Tuning a minibinder against a bacterial NIPSNAP protein

The target is a bacterial NIPSNAP family containing protein.

Target sequence: MYQLRIYKVNPEKREAFHDRFKNHAMRIMQKYEFSMVAMWESFTEHDLEFIYILDWPDIETMKIQWEAFLADQEWIDIKKKMDLDIGEPVLQVTDRILNPIEYSPISTIQVP

Starting minibinder: SFSAEERIILQDILVALIKALMPVRAQMKKVKDRMAENGDSEEDVEELSILNTIDNYLSRPIDFLKSIVLT

A model of the two together, with the target as the first chain:
Amino acid sequence: MYQLRIYKVNPEKREAFHDRFKNHAMRIMQKYEFSMVAMWESFTEHDLEFIYILDWPDIETMKIQWEAFLADQEWIDIKKKMDLDIGEPVLQVTDRILNPIEYSPISTIQVP
Amino acid sequence: SFSAEERIILQDILVALIKALMPVRAQMKKVKDRMAENGDSEEDVEELSILNTIDNYLSRPIDFLKSIVLT
């Protein structure tokens, strides 16, 4: 199963957001066995969005590993420091469960 | 809409709730494993029912705070 994440990002904090995600969030997510499929950035007239897809074996594993990631002390400290220094760059999170569709050109995603 | 100080407090509460939930789920797994091995005793069924109730009470505010604190 796949998890779609859509972050609405404050455009004034774009660089700080990407630095945090690239240098910290991805590494700590790997510690908790997150399987990152892909990431995109989207600019609209009103919004900057960061979009990513995770692959999970099941919903119970997704919940356990997310809670472990959110309780990670290094991640907590990184978020608190950035919030105090410049304010939190992520304004809103959309989260959706995606199920593969058989007739899709890519119905299952293999990460090298 | 939340100030930096308010978000820090809400995040601390979220983390405390997650840390309280972890041992509940570990005990639920232990009870489920015992039931799978030995069959469903009345004591195990009652314990699992209590643990599920505690899990629900902790999970609801966790889900709410995740939506506010922005993970």

All the structures and binding effects described here come from computer prediction, and none from laboratory measurement.

Round 1 mutates the binder's Asp12 to Met, and the result is inferior by the score. This swaps a negative charge in the first helix for a flexible, hydrophobic side chain. Neither version settles reliably on the target, so there are no trustworthy contacts to explain the loss. The starting design remains the current lead.

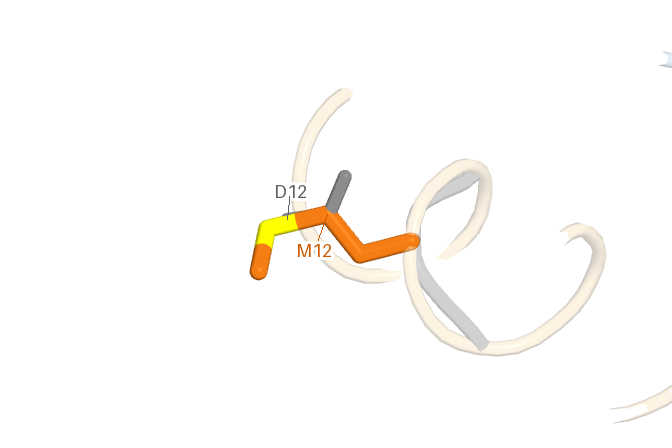
Asp12 to Met, with the old binder overlaid on the new pose and no target residue near enough to draw; close-ups show old side chains in gray, new ones in orange and target residues in blue. Each close-up shows one of several predicted models, with close polar atoms joined by dashes; the discussion ignores those that don't recur across predictions.

Round 2 combines Asp12 to Leu with Leu70 to Ala, in the binder's tail loop. The pair comes out behind in the prediction. One mutation adds hydrophobic surface and the other trims it, but the binding position stays uncertain and their effects cannot be separated. Both are dropped.

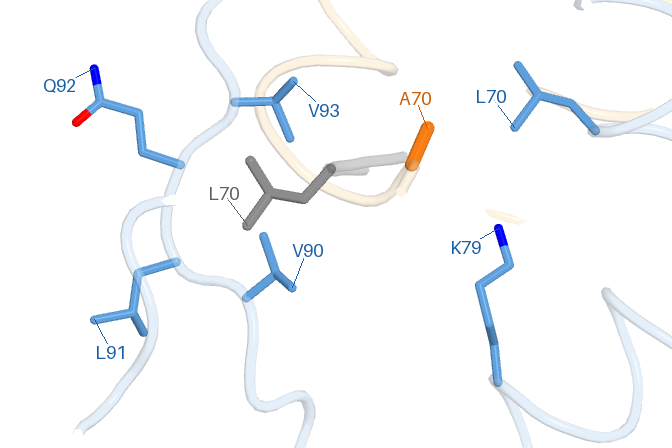
Binder Leu70 to Ala, with target Leu70, Lys79, Val90, Leu91, Gln92 and Val93.

Round 3 changes Gln11 to Met, and predicted affinity rises sharply. With glutamine at this first-helix position, the binder had no dependable placement. Now it has one, with Met11 lying against Ile76, Lys79 and Lys80 on a target helix. Lysine is charged only at its tip, so two lysine stems and an isoleucine can form a greasy patch, which probably suits methionine better than a polar amide. This design becomes the current lead.

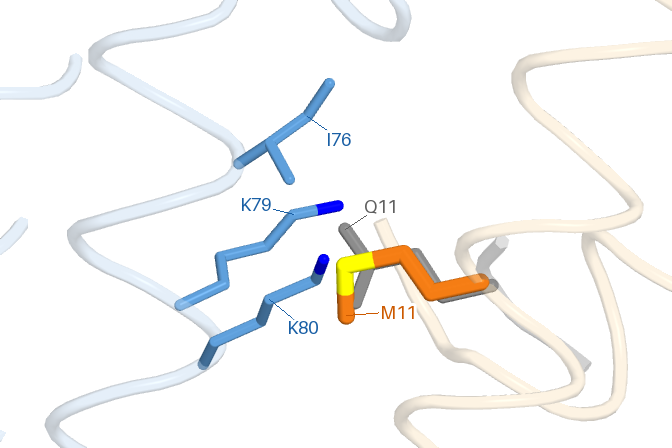
Gln11 to Met, with target Ile76, Lys79 and Lys80.

Round 4 takes Val15 to Phe, for a large predicted loss. One helical turn beyond Met11, the valine rests against the target's Ala71 and Ile76. With phenylalanine, the model can no longer place the binder with confidence. A likely reason is that the helices meet too closely here to admit an aromatic ring, so valine stays.

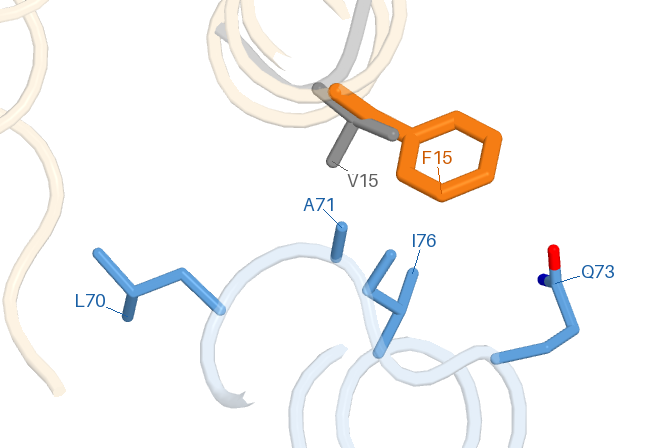
Val15 to Phe, with target Leu70, Ala71, Gln73 and Ile76.

Round 5 tries Lys66 to Gln in the binder's second helix, and predicted affinity is essentially unchanged. Both side chains lean on the target's Leu70. That contact seems to need only the carbon stem they share, with the charge mattering little in this design. The current lead keeps its lysine.

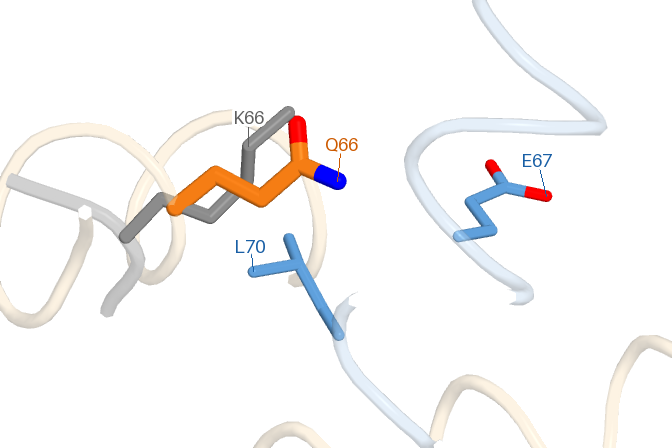
Lys66 to Gln, with target Glu67 and Leu70.

In round 6, Arg7 becomes Lys, and the modelled interface deteriorates badly. Near the start of the first helix, the arginine lies against the target's Asp83 and forms a salt bridge with it. Lysine keeps the positive charge, yet the docking becomes uncertain. Arginine's longer reach and its flat tip, which can donate several hydrogen bonds, may be what this aspartate needs.

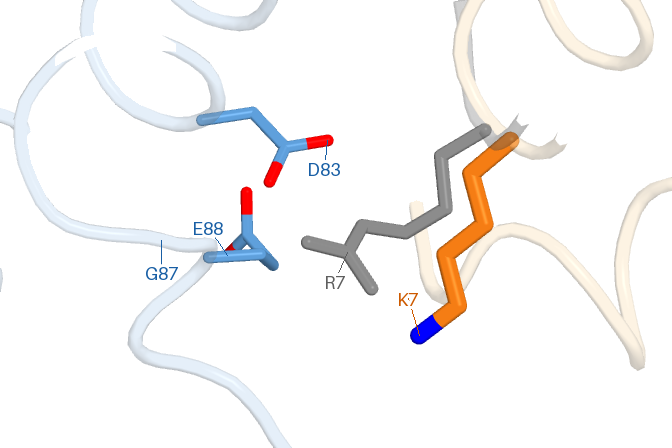
Arg7 to Lys, with target Asp83, Gly87 and Glu88.

Round 7 mutates Arg7 to Asn, which lands far behind the current lead in the prediction. Asparagine makes a hydrogen bond to the target's Asp83, but the salt bridge and the packing are gone. Together with the lysine result, this suggests that neither a charge nor a hydrogen bond is enough alone. Arg7 is retained.

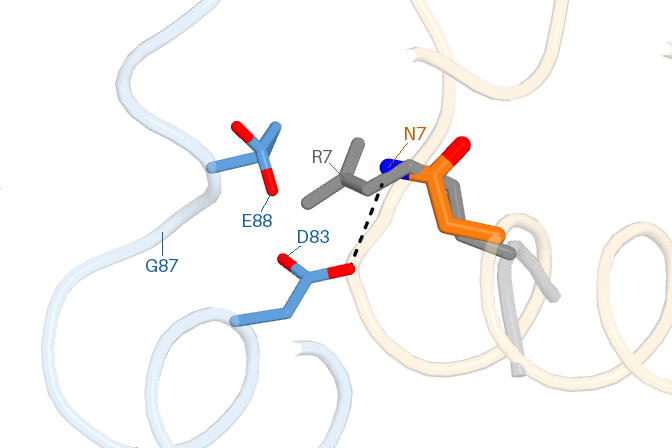
Arg7 to Asn, with target Asp83, Gly87 and Glu88.

Round 8 replaces Asp12 with Ser, and predicted affinity falls steeply. In the current lead, Asp12 forms a salt bridge with the target's Lys80, the same lysine whose stem supports Met11. The serine variant has no reliable binding position. Short and neutral, serine cannot supply that charge pairing, which plausibly helps hold the helix in register.

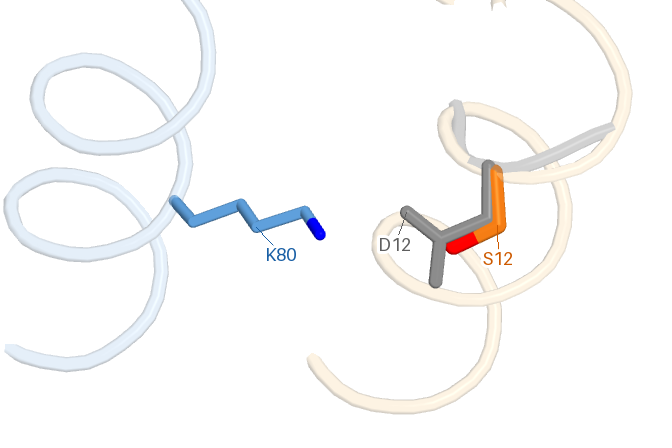
Asp12 to Ser, with the variant overlaid on the earlier design's pose beside target Lys80.

Round 9 changes Ile8 to Gln, and the variant is much inferior by the score. The isoleucine, also in the first helix, nestles against the target's Lys80 and Leu84, and with glutamine the model loses confidence in the complex. As at position 11, a surface of aliphatic carbon appears to prefer a hydrophobic partner to an amide. Ile8 stays.

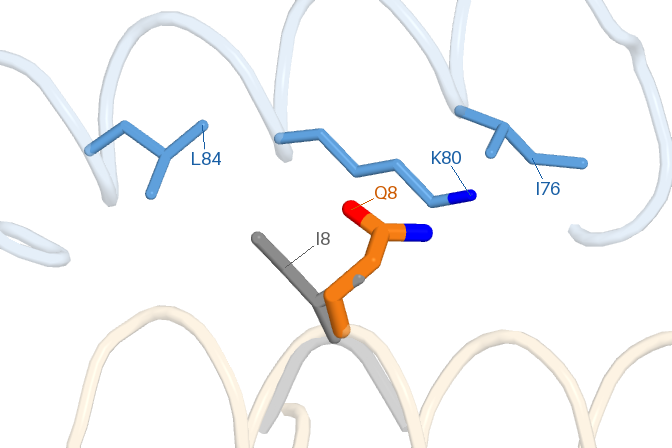
Ile8 to Gln, with the variant overlaid on the earlier design's pose beside target Ile76, Lys80 and Leu84.

Round 10 turns Ala4 into Arg, giving a predicted loss. Alanine simply touches the target's Asp83 at the end of the interface. Arginine keeps that contact and adds hydrogen bonds to the backbone of target Asp83, Leu84 and Ile86. Farther along, the binder's Ile18 picks up target Ala71, while its Lys32 loses a salt bridge to target Glu60. The helix may shift to accommodate the long side chain, though the contacts do not clearly explain the loss. The current lead keeps alanine.

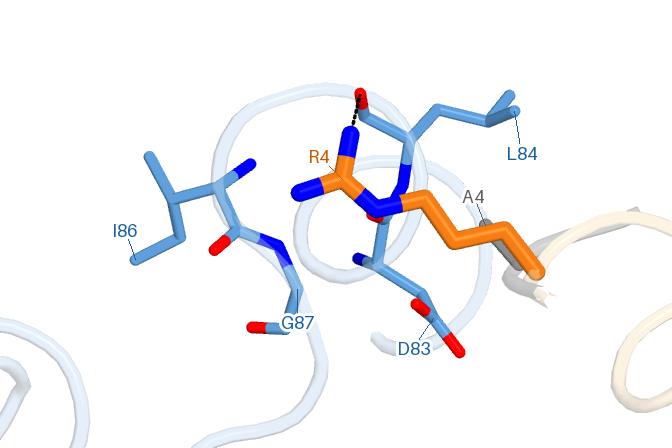
Ala4 to Arg, with target Asp83, Leu84, Ile86 and Gly87.

Round 11 swaps Met11 for Glu, and the design comes out behind in the prediction. Glutamate forms a salt bridge with the target's Lys79 but gives up methionine's packing against Ile76, Lys79 and Lys80. The bridge from binder Lys32 to target Glu60 also disappears. Two nearby lysines make an acid look attractive, yet covering their stems seems to be worth more. Met11 remains.

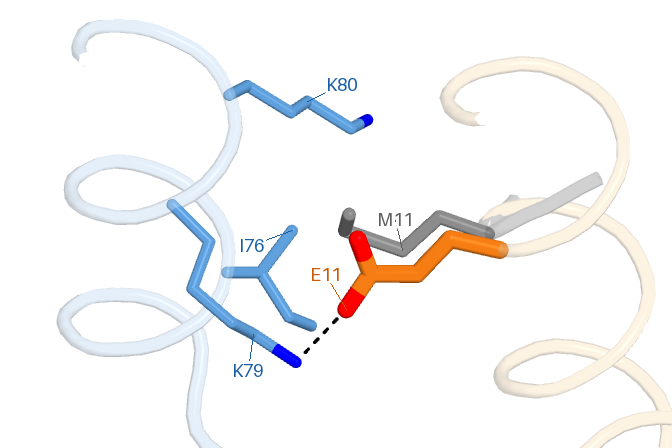
Met11 to Glu, with target Ile76, Lys79 and Lys80.

Round 12 mutates Arg25 to Leu, and the modelled interface improves. Arginine, farther down the first helix, lay against the target's Lys63 and formed a salt bridge with Glu67. Leucine gives up that bridge and sits against both Lys63 and Ile64. The binder's second helix also gains contacts: Asp55 forms a salt bridge and Ser59 a hydrogen bond with target Lys63, while Lys66 pairs with target Glu67. Removing the arginine may free these charged target residues for other partners while covering a hydrophobic spot. Leu25 joins Met11 in the current lead.

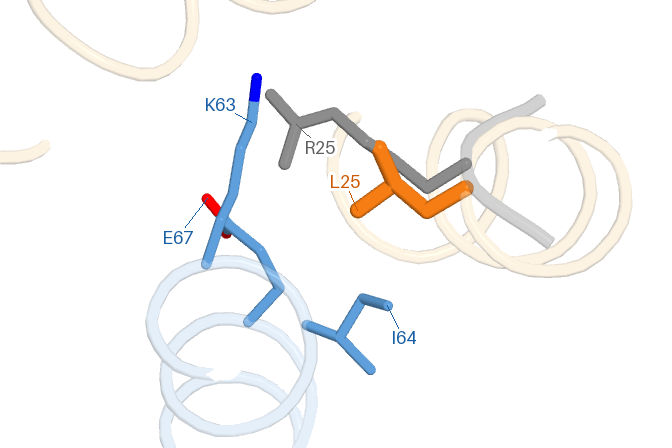
Arg25 to Leu, with target Lys63, Ile64 and Glu67.

Round 13 shortens Leu25 to Val, and predicted affinity falls. Valine still reaches the target's Ile64 but no longer Lys63, and the salt bridges from binder Lys32 to target Glu60 and from binder Lys66 to target Glu67 are lost. Being hydrophobic is apparently not sufficient here. Leucine's extra length probably lets it span both target residues, and it is also better suited to a helix. It is kept.

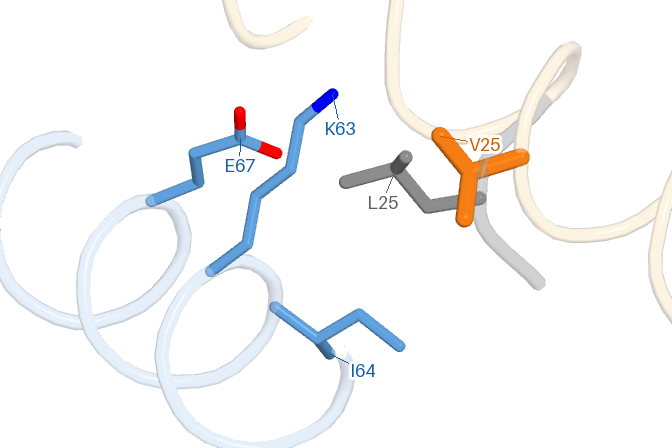
Leu25 to Val, with target Lys63, Ile64 and Glu67.

Round 14 changes Ile18 to Tyr, which proves far inferior by the score. Isoleucine sits midway along the first helix, against the target's Glu67 and Leu70. With tyrosine, no convincing complex emerges. As with phenylalanine at position 15, the ring may be too bulky for this central stretch, so Ile18 stays.

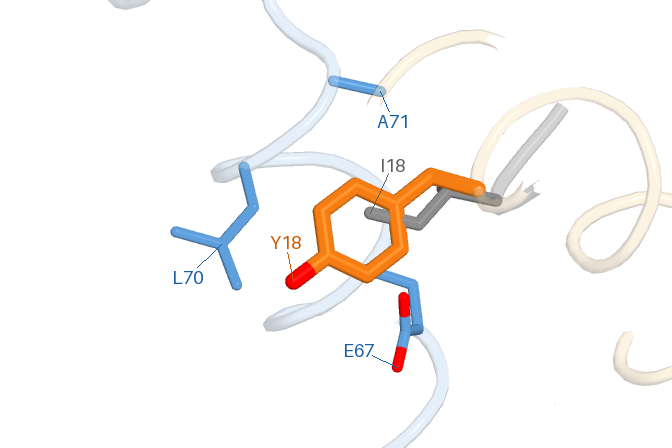
Ile18 to Tyr, with target Glu67, Leu70 and Ala71.

Round 15 pairs Asp12 to Gly with Ile62 to Leu, and the modelled interface deteriorates. Glycine loses the salt bridge to the target's Lys80 and makes no consistent contact of its own. Position 62, in the second helix, only grazes target Glu67 with either side chain. The missing bridge and glycine's tendency to loosen helices are plausible causes, in keeping with the serine result, but the two mutations are not tested separately. Neither is kept.

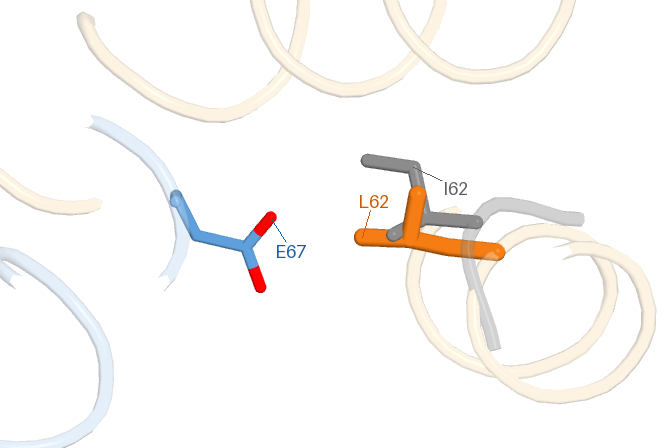
Ile62 to Leu, with target Glu67.

Round 16 combines Met22 to Ile with the binder's Leu70 to Pro, for a predicted gain. In the first helix, methionine touched the target's Ala68, whereas isoleucine rests on Glu67. In the tail, leucine touched target Val90 and Leu91, whereas proline keeps only Val90. Elsewhere, binder Lys19 gains a contact with target Ala71, Lys32 loses its bridge to target Glu60, and Lys66 leaves target Leu70. Both new side chains are less flexible, which might lower the cost of settling into place, but the contacts give no clear explanation and neither mutation can be credited alone. Both enter the current lead.

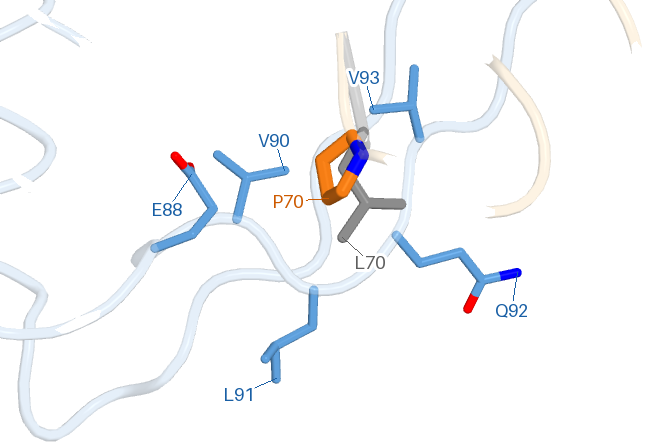
Binder Leu70 to Pro, with target Glu88, Val90, Leu91, Gln92 and Val93.

Round 17 takes Lys32 to Arg, and the prediction shows a virtual tie. Late in the first helix, the lysine now only brushes the target's Glu60, while arginine forms a salt bridge with it. An exposed ion pair at the rim competes with water, which may be why it adds so little. The current lead keeps Lys32.

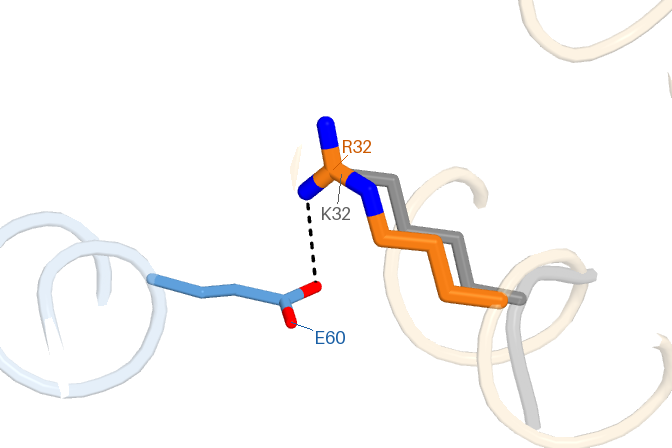
Lys32 to Arg, with target Glu60.

The best design overall is the one from round 16, carrying Gln11 to Met, Met22 to Ile, Arg25 to Leu and Leu70 to Pro. It is far superior to the start by the score, and its interface is predicted with confidence.

Final sequence: SFSAEERIILMDILVALIKALIPVLAQMKKVKDRMAENGDSEEDVEELSILNTIDNYLSRPIDFLKSIVPT

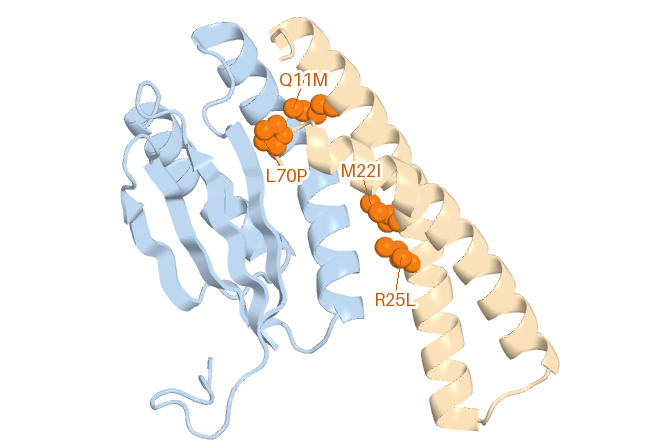
The whole final complex, with the target in pale blue, the binder in pale orange and the side chains that differ from the start as orange spheres.

For this target, the predictions favor a long binder helix that lays aliphatic side chains along the target's helical face. Ile8 covers target Lys80 and Leu84, and Met11, the source of the largest predicted gain, covers the stems of Lys79 and Lys80. Val15 and Ile18 supply compact contacts with target Ile76, Glu67 and Leu70, and position 25 does best with a leucine spanning Lys63 and Ile64. Ile22 and Pro70 are favored as a pair.

Among charges, the predictions favor Arg7 opposite target Asp83 and Asp12 opposite Lys80. Binder Asp55 and Ser59 add polar contacts with target Lys63, though they were never varied, while the substitutions tried at 32 and 66 made little difference.

The predictions argue against aromatic rings at 15 and 18, polar side chains at 8 and 11, a shorter side chain at 25, arginine at 4, and giving up Arg7 or Asp12. Above all, they favor keeping hydrophobic packing over trading it for a salt bridge, even where the target's surface is charged.